Client: The target is SPbeta prophage-derived deoxyuridine 5'-triphosphate nucleotidohydrolase YosS: MQIKIKYLDETQTRINKMEQGDWIDLRAAEDVAIKKDEFKLVPLGVAMELPEGYEAHVVPRSSTYKNFGVIQTNSMGVIDESYKGDNDFWFFPAYALRDTKIKKGDRICQFRIMKKMPAVDLIEVDRLGNGDRGGHGSTGTK

The starting minibinder is: GARETRRETVDLIQELMRDPELPQAMRLTLQNLLNIIRDVDLDEEEYREILEAARHVRRKFLEGDYEDFEKANQ

Structure prediction before any mutation:
Amino acid sequence: MQIKIKYLDETQTRINKMEQGDWIDLRAAEDVAIKKDEFKLVPLGVAMELPEGYEAHVVPRSSTYKNFGVIQTNSMGVIDESYKGDNDFWFFPAYALRDTKIKKGDRICQFRIMKKMPAVDLIEVDRLGNGDRGGHGSTGTK
Amino acid sequence: GARETRRETVDLIQELMRDPELPQAMRLTLQNLLNIIRDVDLDEEEYREILEAARHVRRKFLEGDYEDFEKANQ
């Protein structure tokens, strides 16, 4: 399957093909200075058309806090399939725990795509009728 | 030390998250701070950074100043 990608301009580092893991690194499109306790949207310099029925999930890299002193302000960025316009560029919503500078080209987050949840009906029952899997900690037996 | 600062930080965050009046946007921010503590090997200065961020959230909560946190979750 393919993802169509548009870069903000010719100065953006191009994303290489995926060679390992399920996550693809994303880079800051420009230098961004963030003061302690400030929120900023860090531009990522990409817009994408995802395959039909897919969405993108954006999370920090494991190194993002150590390298930049920022956290992502939502739990996970979700890029909906309809967010596919020529100007629907992606942003990383950052909150800084210290004064920091993110430089153009720095890898600050990562994404993967996943199929959207299918339509479901929730059917209320009194019993599931299955044996228990168990495994939530030890249970004391006498 | 780092152990004491970590404990103080986690205690503050957990106390704030127990308050039923804490706005959801602040709850998400505090959860992200706990995720860093869980997932990242931190030194004392880094624990202190997180402690100061948690104190900033507390101050804004007590002042009723939620705007920045609400915008950040959109």
């Amino acid at each position: 399957m393919q993802i169509k990608i548009k870069y903000l301009d010719e100065t953006q580092t191009r994303i290489n093909k995926m060679e390992q893991g399920d996550w693809i690194d994303l880079r800051a499109a420009e230098d961004v200075a963030i003061k302690k306790d400030e929120f900023k949207l860090v531009p990522l310099g990409v817009a994408m058309e995802l395959p039909e029925g897919y969405e993108a999930h954006v999370v920090p890299r494991s190194s993002t806090y150590k390298n930049f002193g920022v956290i992502q302000t939502n739990s996970m960025g979700v890029i909906d399939e309809s967010y596919k316009g020529d100007n629907d560029f992606w942003f990383f919503p950052a909150y800084a725990l210290r004064d920091t500078k993110i430089k153009k080209g720095d890898r600050i987050c990562q994404f993967r795509i996943m199929k959207k949840m299918p339509a479901v009906d929730l059917i209320e029952v009194d019993r599931l009728g299955n044996g228990d899997r168990g495994g939530h900690g030890s249970t004391g037996t006498k | 030390g780092a152990r004491e600062t970590r404990r103080e930080t986690v205690d503050l965050i957990q106390e704030l998250m127990r308050d039923p009046e804490l706005p959801q946007a602040m709850r998400l921010t505090l959860q992200n701070l706990l995720n860093i503590i869980r997932d990242v090997d931190l030194d004392e200065e880094e624990y202190r950074e997180i402690l100061e961020a948690a104190r900033h959230v507390r101050r804004k909560f007590l002042e009723g100043d939620y705007e920045d946190f609400e915008k950040a979750n959109q």

Consultant: All structures and outcomes here come from computational prediction rather than measurement.

Client: What verdict would you give F69R in the first round?

Consultant: Very unfavourable; predicted binding falls sharply. The binder's Phe69, in helix 4, rests against the target's Phe39. With arginine there, no reliable bound arrangement emerges, perhaps because a charged group replaces an aromatic partner.

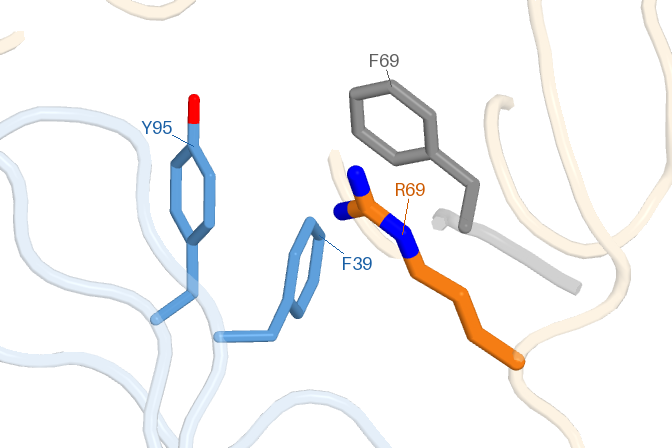
F69R is overlaid on the earlier pose near target Phe39 and Tyr95, with the old side chain gray, the new one orange and target residues blue. In every panel, a dashed line is a polar contact in that particular model; the discussion ignores those that don't recur across predictions.

Client: In which direction does F69M push binding?

Consultant: Steeply downward, in the prediction. Methionine is hydrophobic, yet the binder again cannot be placed with confidence. The target's Phe39 may need a flat ring beside it.

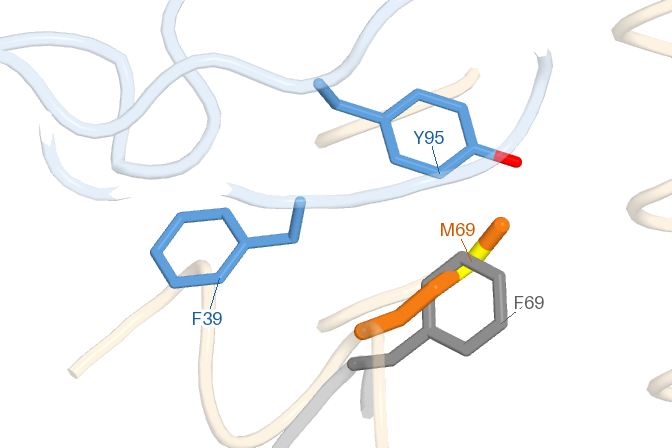
F69M is shown with target Phe39 and Tyr95.

Client: Does I50F improve recognition of the target?

Consultant: Yes, predicted recognition improves, making this the running best. In binder helix 3, Ile50 touches only the target's Leu97, while phenylalanine also reaches Tyr65. That bridge seems to outweigh the contacts lost by binder Ile36 and Ala53.

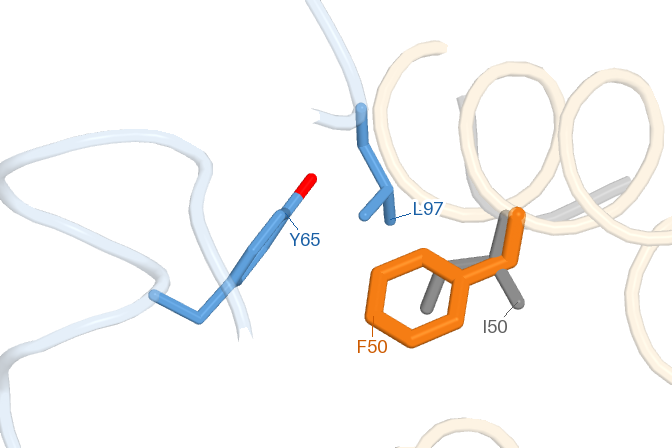
I50F is shown with target Tyr65 and Leu97.

Client: If L33M were added, would binding suffer?

Consultant: No, modelled binding improves, so the substitution is kept. This helix 2 position retains target Ile71 and trades Leu97 for Tyr95. Among other shifts, binder Thr29 gains target Tyr95 and binder Phe50 gains Ile71. Flexible methionine may help the hydrophobic cluster settle.

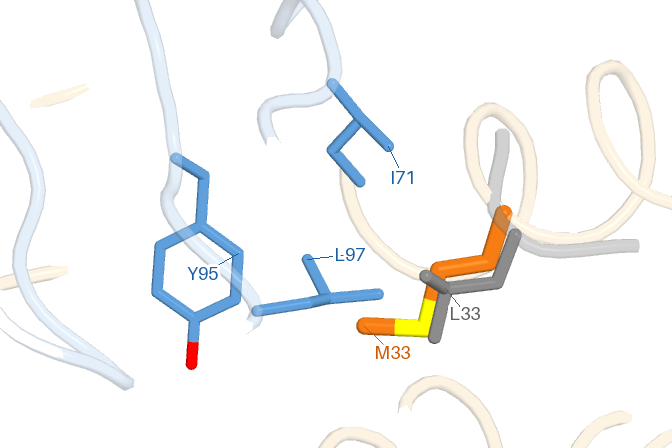
L33M is shown with target Ile71, Tyr95 and Leu97.

Client: Does I36Y improve affinity?

Consultant: No, predicted affinity drops far below the running best. Either side chain at this helix 2 position meets target Tyr65, but binder Val40 loses target Lys66. The larger ring may crowd the neighbouring loop.

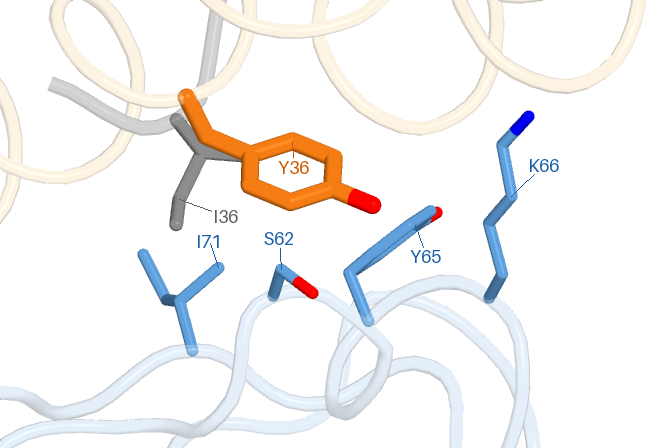
I36Y is shown with target Ser62, Tyr65, Lys66 and Ile71.

Client: What is your verdict on N32L?

Consultant: Unfavourable; computed binding goes down. The binder's Asn32, in helix 2, hydrogen-bonds to the backbone of target Gln72. Leucine lies against target Thr73 and Ser75 instead, which probably cannot repay the lost bond.

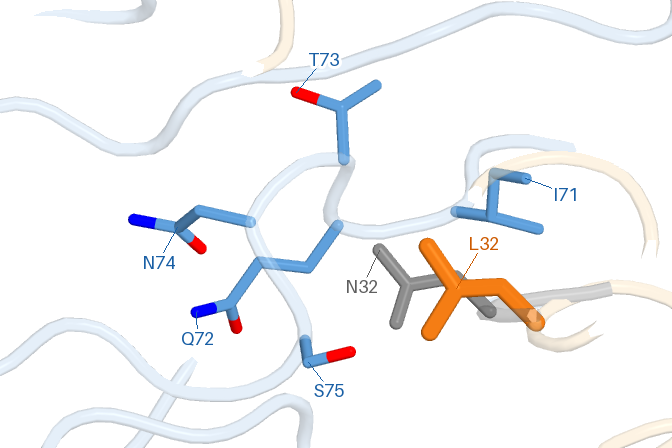
N32L is shown with target Ile71 through Ser75.

Client: Which way does L42I move binding?

Consultant: Far downward, by prediction. The binder's loop residue Leu42 leans on target Tyr65, whereas isoleucine only grazes Lys66. Branching nearer the backbone apparently puts the same bulk in a less useful place.

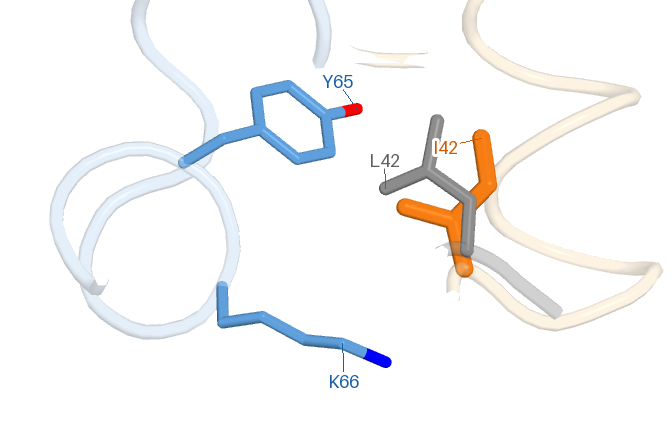
L42I is shown with target Tyr65 and Lys66.

Client: Does A53H confer better recognition?

Consultant: No, modelled recognition worsens greatly. Binder Ala53, in helix 3, touches target Leu97. Histidine reaches Tyr95 as well, but binder Thr29 and Met33 both lose that tyrosine, suggesting the ring displaces useful neighbours.

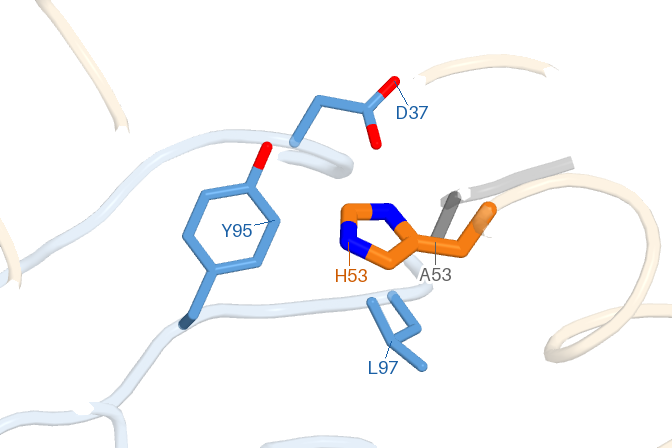
A53H is shown with target Asp37, Tyr95 and Leu97.

Client: Would binding suffer with the reversal F50I?

Consultant: Yes, it is predicted to suffer badly. Binder Phe50 now spans target Tyr65, Ile71 and Leu97, while isoleucine holds only Leu97. The ring's reach appears to matter with Met33 in place too.

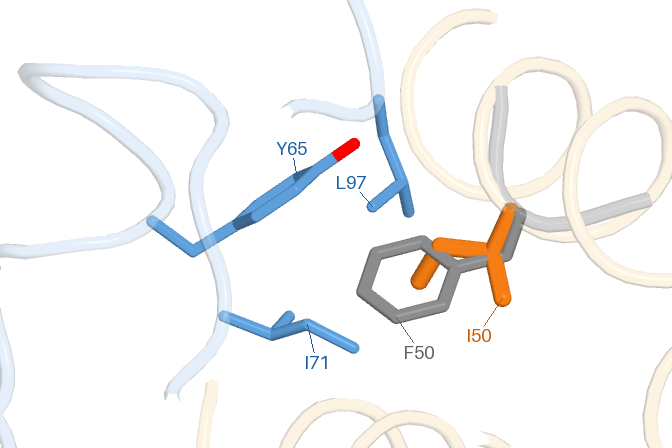
F50I is shown with target Tyr65, Ile71 and Leu97.

Client: Can you tell me whether E52D improves affinity?

Consultant: Expected affinity is about steady, and the running best keeps Glu52. Both acids form a salt bridge from helix 3 to target Lys36, whose flexible side chain probably accommodates the shorter partner.

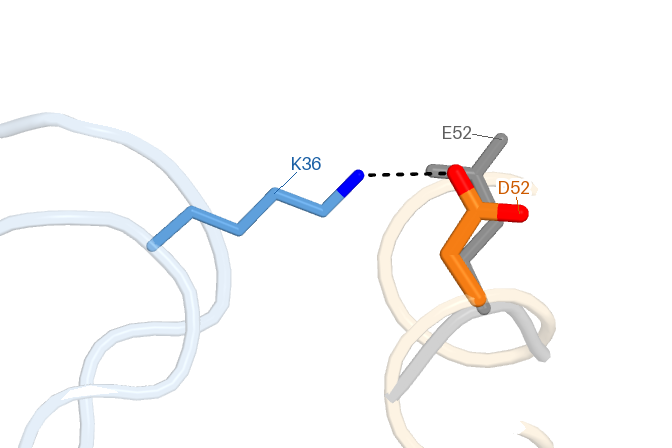
E52D is shown with target Lys36.

Client: How would you judge H56Q?

Consultant: Strongly unfavourable for predicted binding. Glutamine preserves this helix 3 position's contact with target Asp37, but binder Thr29 and Met33 lose target Tyr95. Histidine's shape may support the surrounding fit.

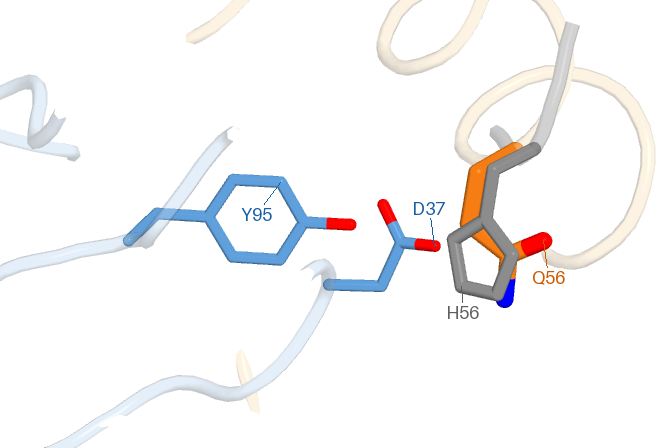
H56Q is shown with target Asp37 and Tyr95.

Client: Where does F50K push binding?

Consultant: Sharply downward, as computed. No dependable pose remains. Lysine would put a charge where the binder's ring covers target Tyr65, Ile71 and Leu97, and burying it there is likely costly.

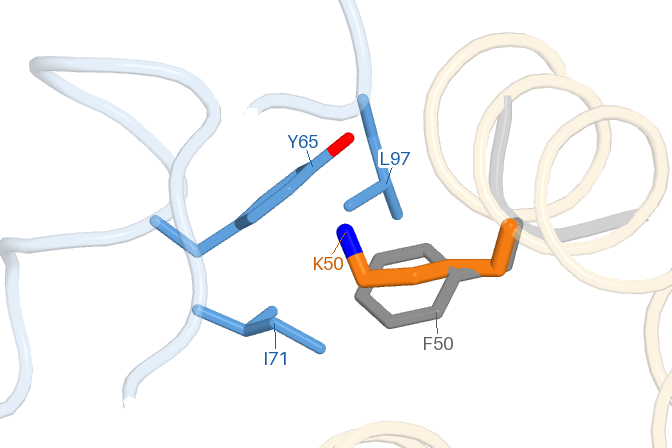
F50K is overlaid on the earlier pose near target Tyr65, Ile71 and Leu97.

Client: Does N32S improve recognition?

Consultant: Yes, predicted recognition improves greatly, and this becomes the running best. Serine keeps the hydrogen bond to the target's Gln72 backbone and adds bonds to the backbone and side chain of Ser75. Its small hydroxyl seems to suit this polar stretch, although binder Ala72 loses its backbone bond to target Thr73.

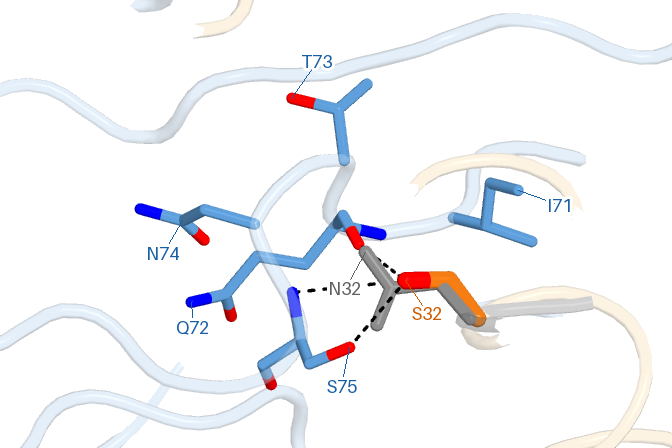
N32S is shown with target Ile71 through Ser75.

Client: If L42Y were made, would binding suffer?

Consultant: Yes, severely, in the model. Tyrosine keeps target Tyr65 and adds Lys66, but that lysine loses its contact with binder Val40 and its hydrogen bond to the binder's Asp41 backbone. The extra bulk plausibly unseats the loop.

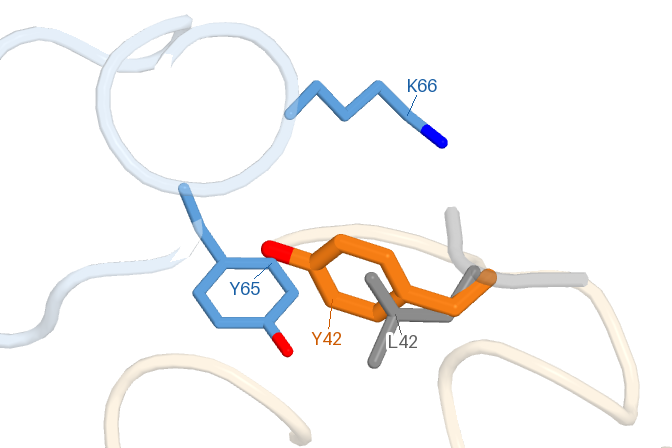
L42Y is shown with target Tyr65 and Lys66.

Client: Is affinity any higher with H56N?

Consultant: No, predicted affinity drops. Asparagine still touches target Asp37 and adds a hydrogen bond to Tyr95. However, binder Thr29 and Met33 lose Tyr95, and binder Asp68 loses target Phe39, so the new bond may come at the expense of packing.

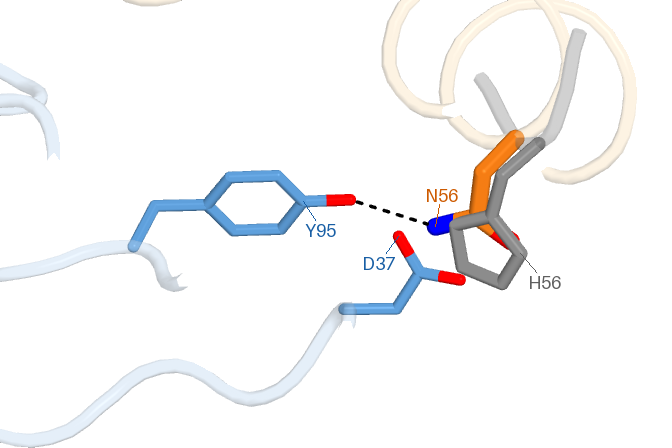
H56N is shown with target Asp37 and Tyr95.

Client: What verdict does H56M get?

Consultant: Very unfavourable; computed binding falls steeply. Methionine keeps target Asp37 and no contact disappears elsewhere, so the contacts do not explain this result.

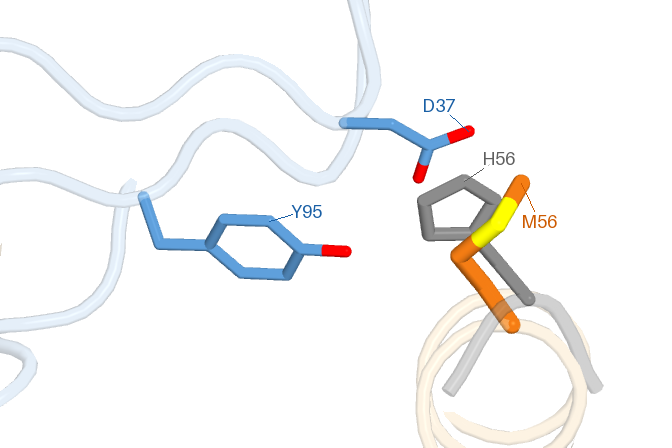
H56M is shown with target Asp37 and Tyr95.

Client: In which direction does T29F take binding?

Consultant: Downward, by prediction. Binder Thr29, in helix 2, touches target Tyr95, and phenylalanine adds Ile71. Despite other gains, binder Met33, Glu49 and His56 lose their packing against target Tyr95, Arg98 and Asp37 respectively, possibly through crowding.

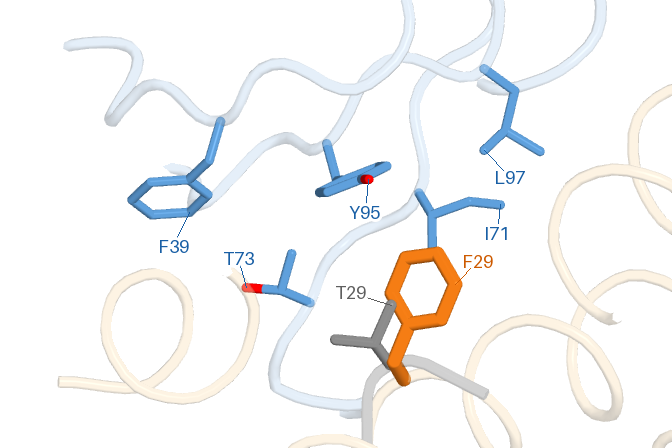
T29F is shown with target Phe39, Ile71, Thr73, Tyr95 and Leu97.

Client: Which design is best across all the rounds?

Consultant: The one carrying I50F, L33M and N32S, which is predicted to bind far better than the start and has a confidently modelled interface: GARETRRETVDLIQELMRDPELPQAMRLTLQSMLNIIRDVDLDEEEYREFLEAARHVRRKFLEGDYEDFEKANQ

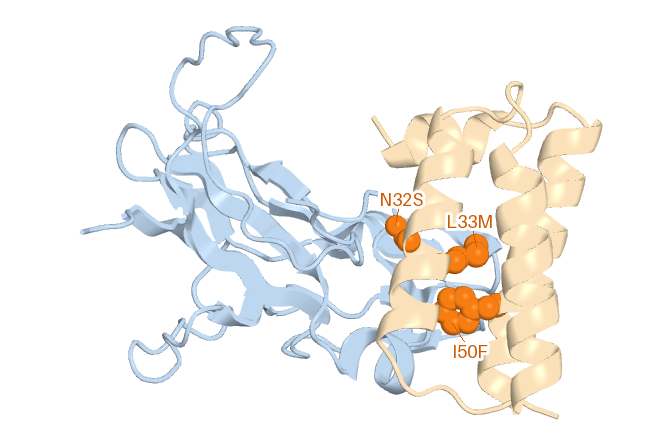
The final complex shows the target in pale blue and the binder in pale orange, with side chains changed by N32S, L33M and I50F as orange spheres.

Client: What does this target want from a binder?

Consultant: The predictions favour close hydrophobic cover of target Tyr65, Ile71, Tyr95 and Leu97, supplied by the binder's aromatic Phe50, flexible Met33 and aliphatic Ile36 and Leu42. They also favour a small hydrogen-bonding serine at binder position 32, facing target Gln72 and Ser75, and the binder's Phe69 ring against target Phe39. Binder His56, beside target Asp37, outranks every replacement tried, for unclear reasons.

Binder Glu46, Glu49 and Glu52 form salt bridges with target Lys66, Arg98 and Lys36 respectively. Only position 52 is varied, and either acid serves there.

The predictions disfavour positive charge or loss of the ring at binder positions 50 and 69, leucine at 32, altered branching at 42, and bulky rings at 29, 36, 42 and 53, where the added size comes with lost contacts nearby.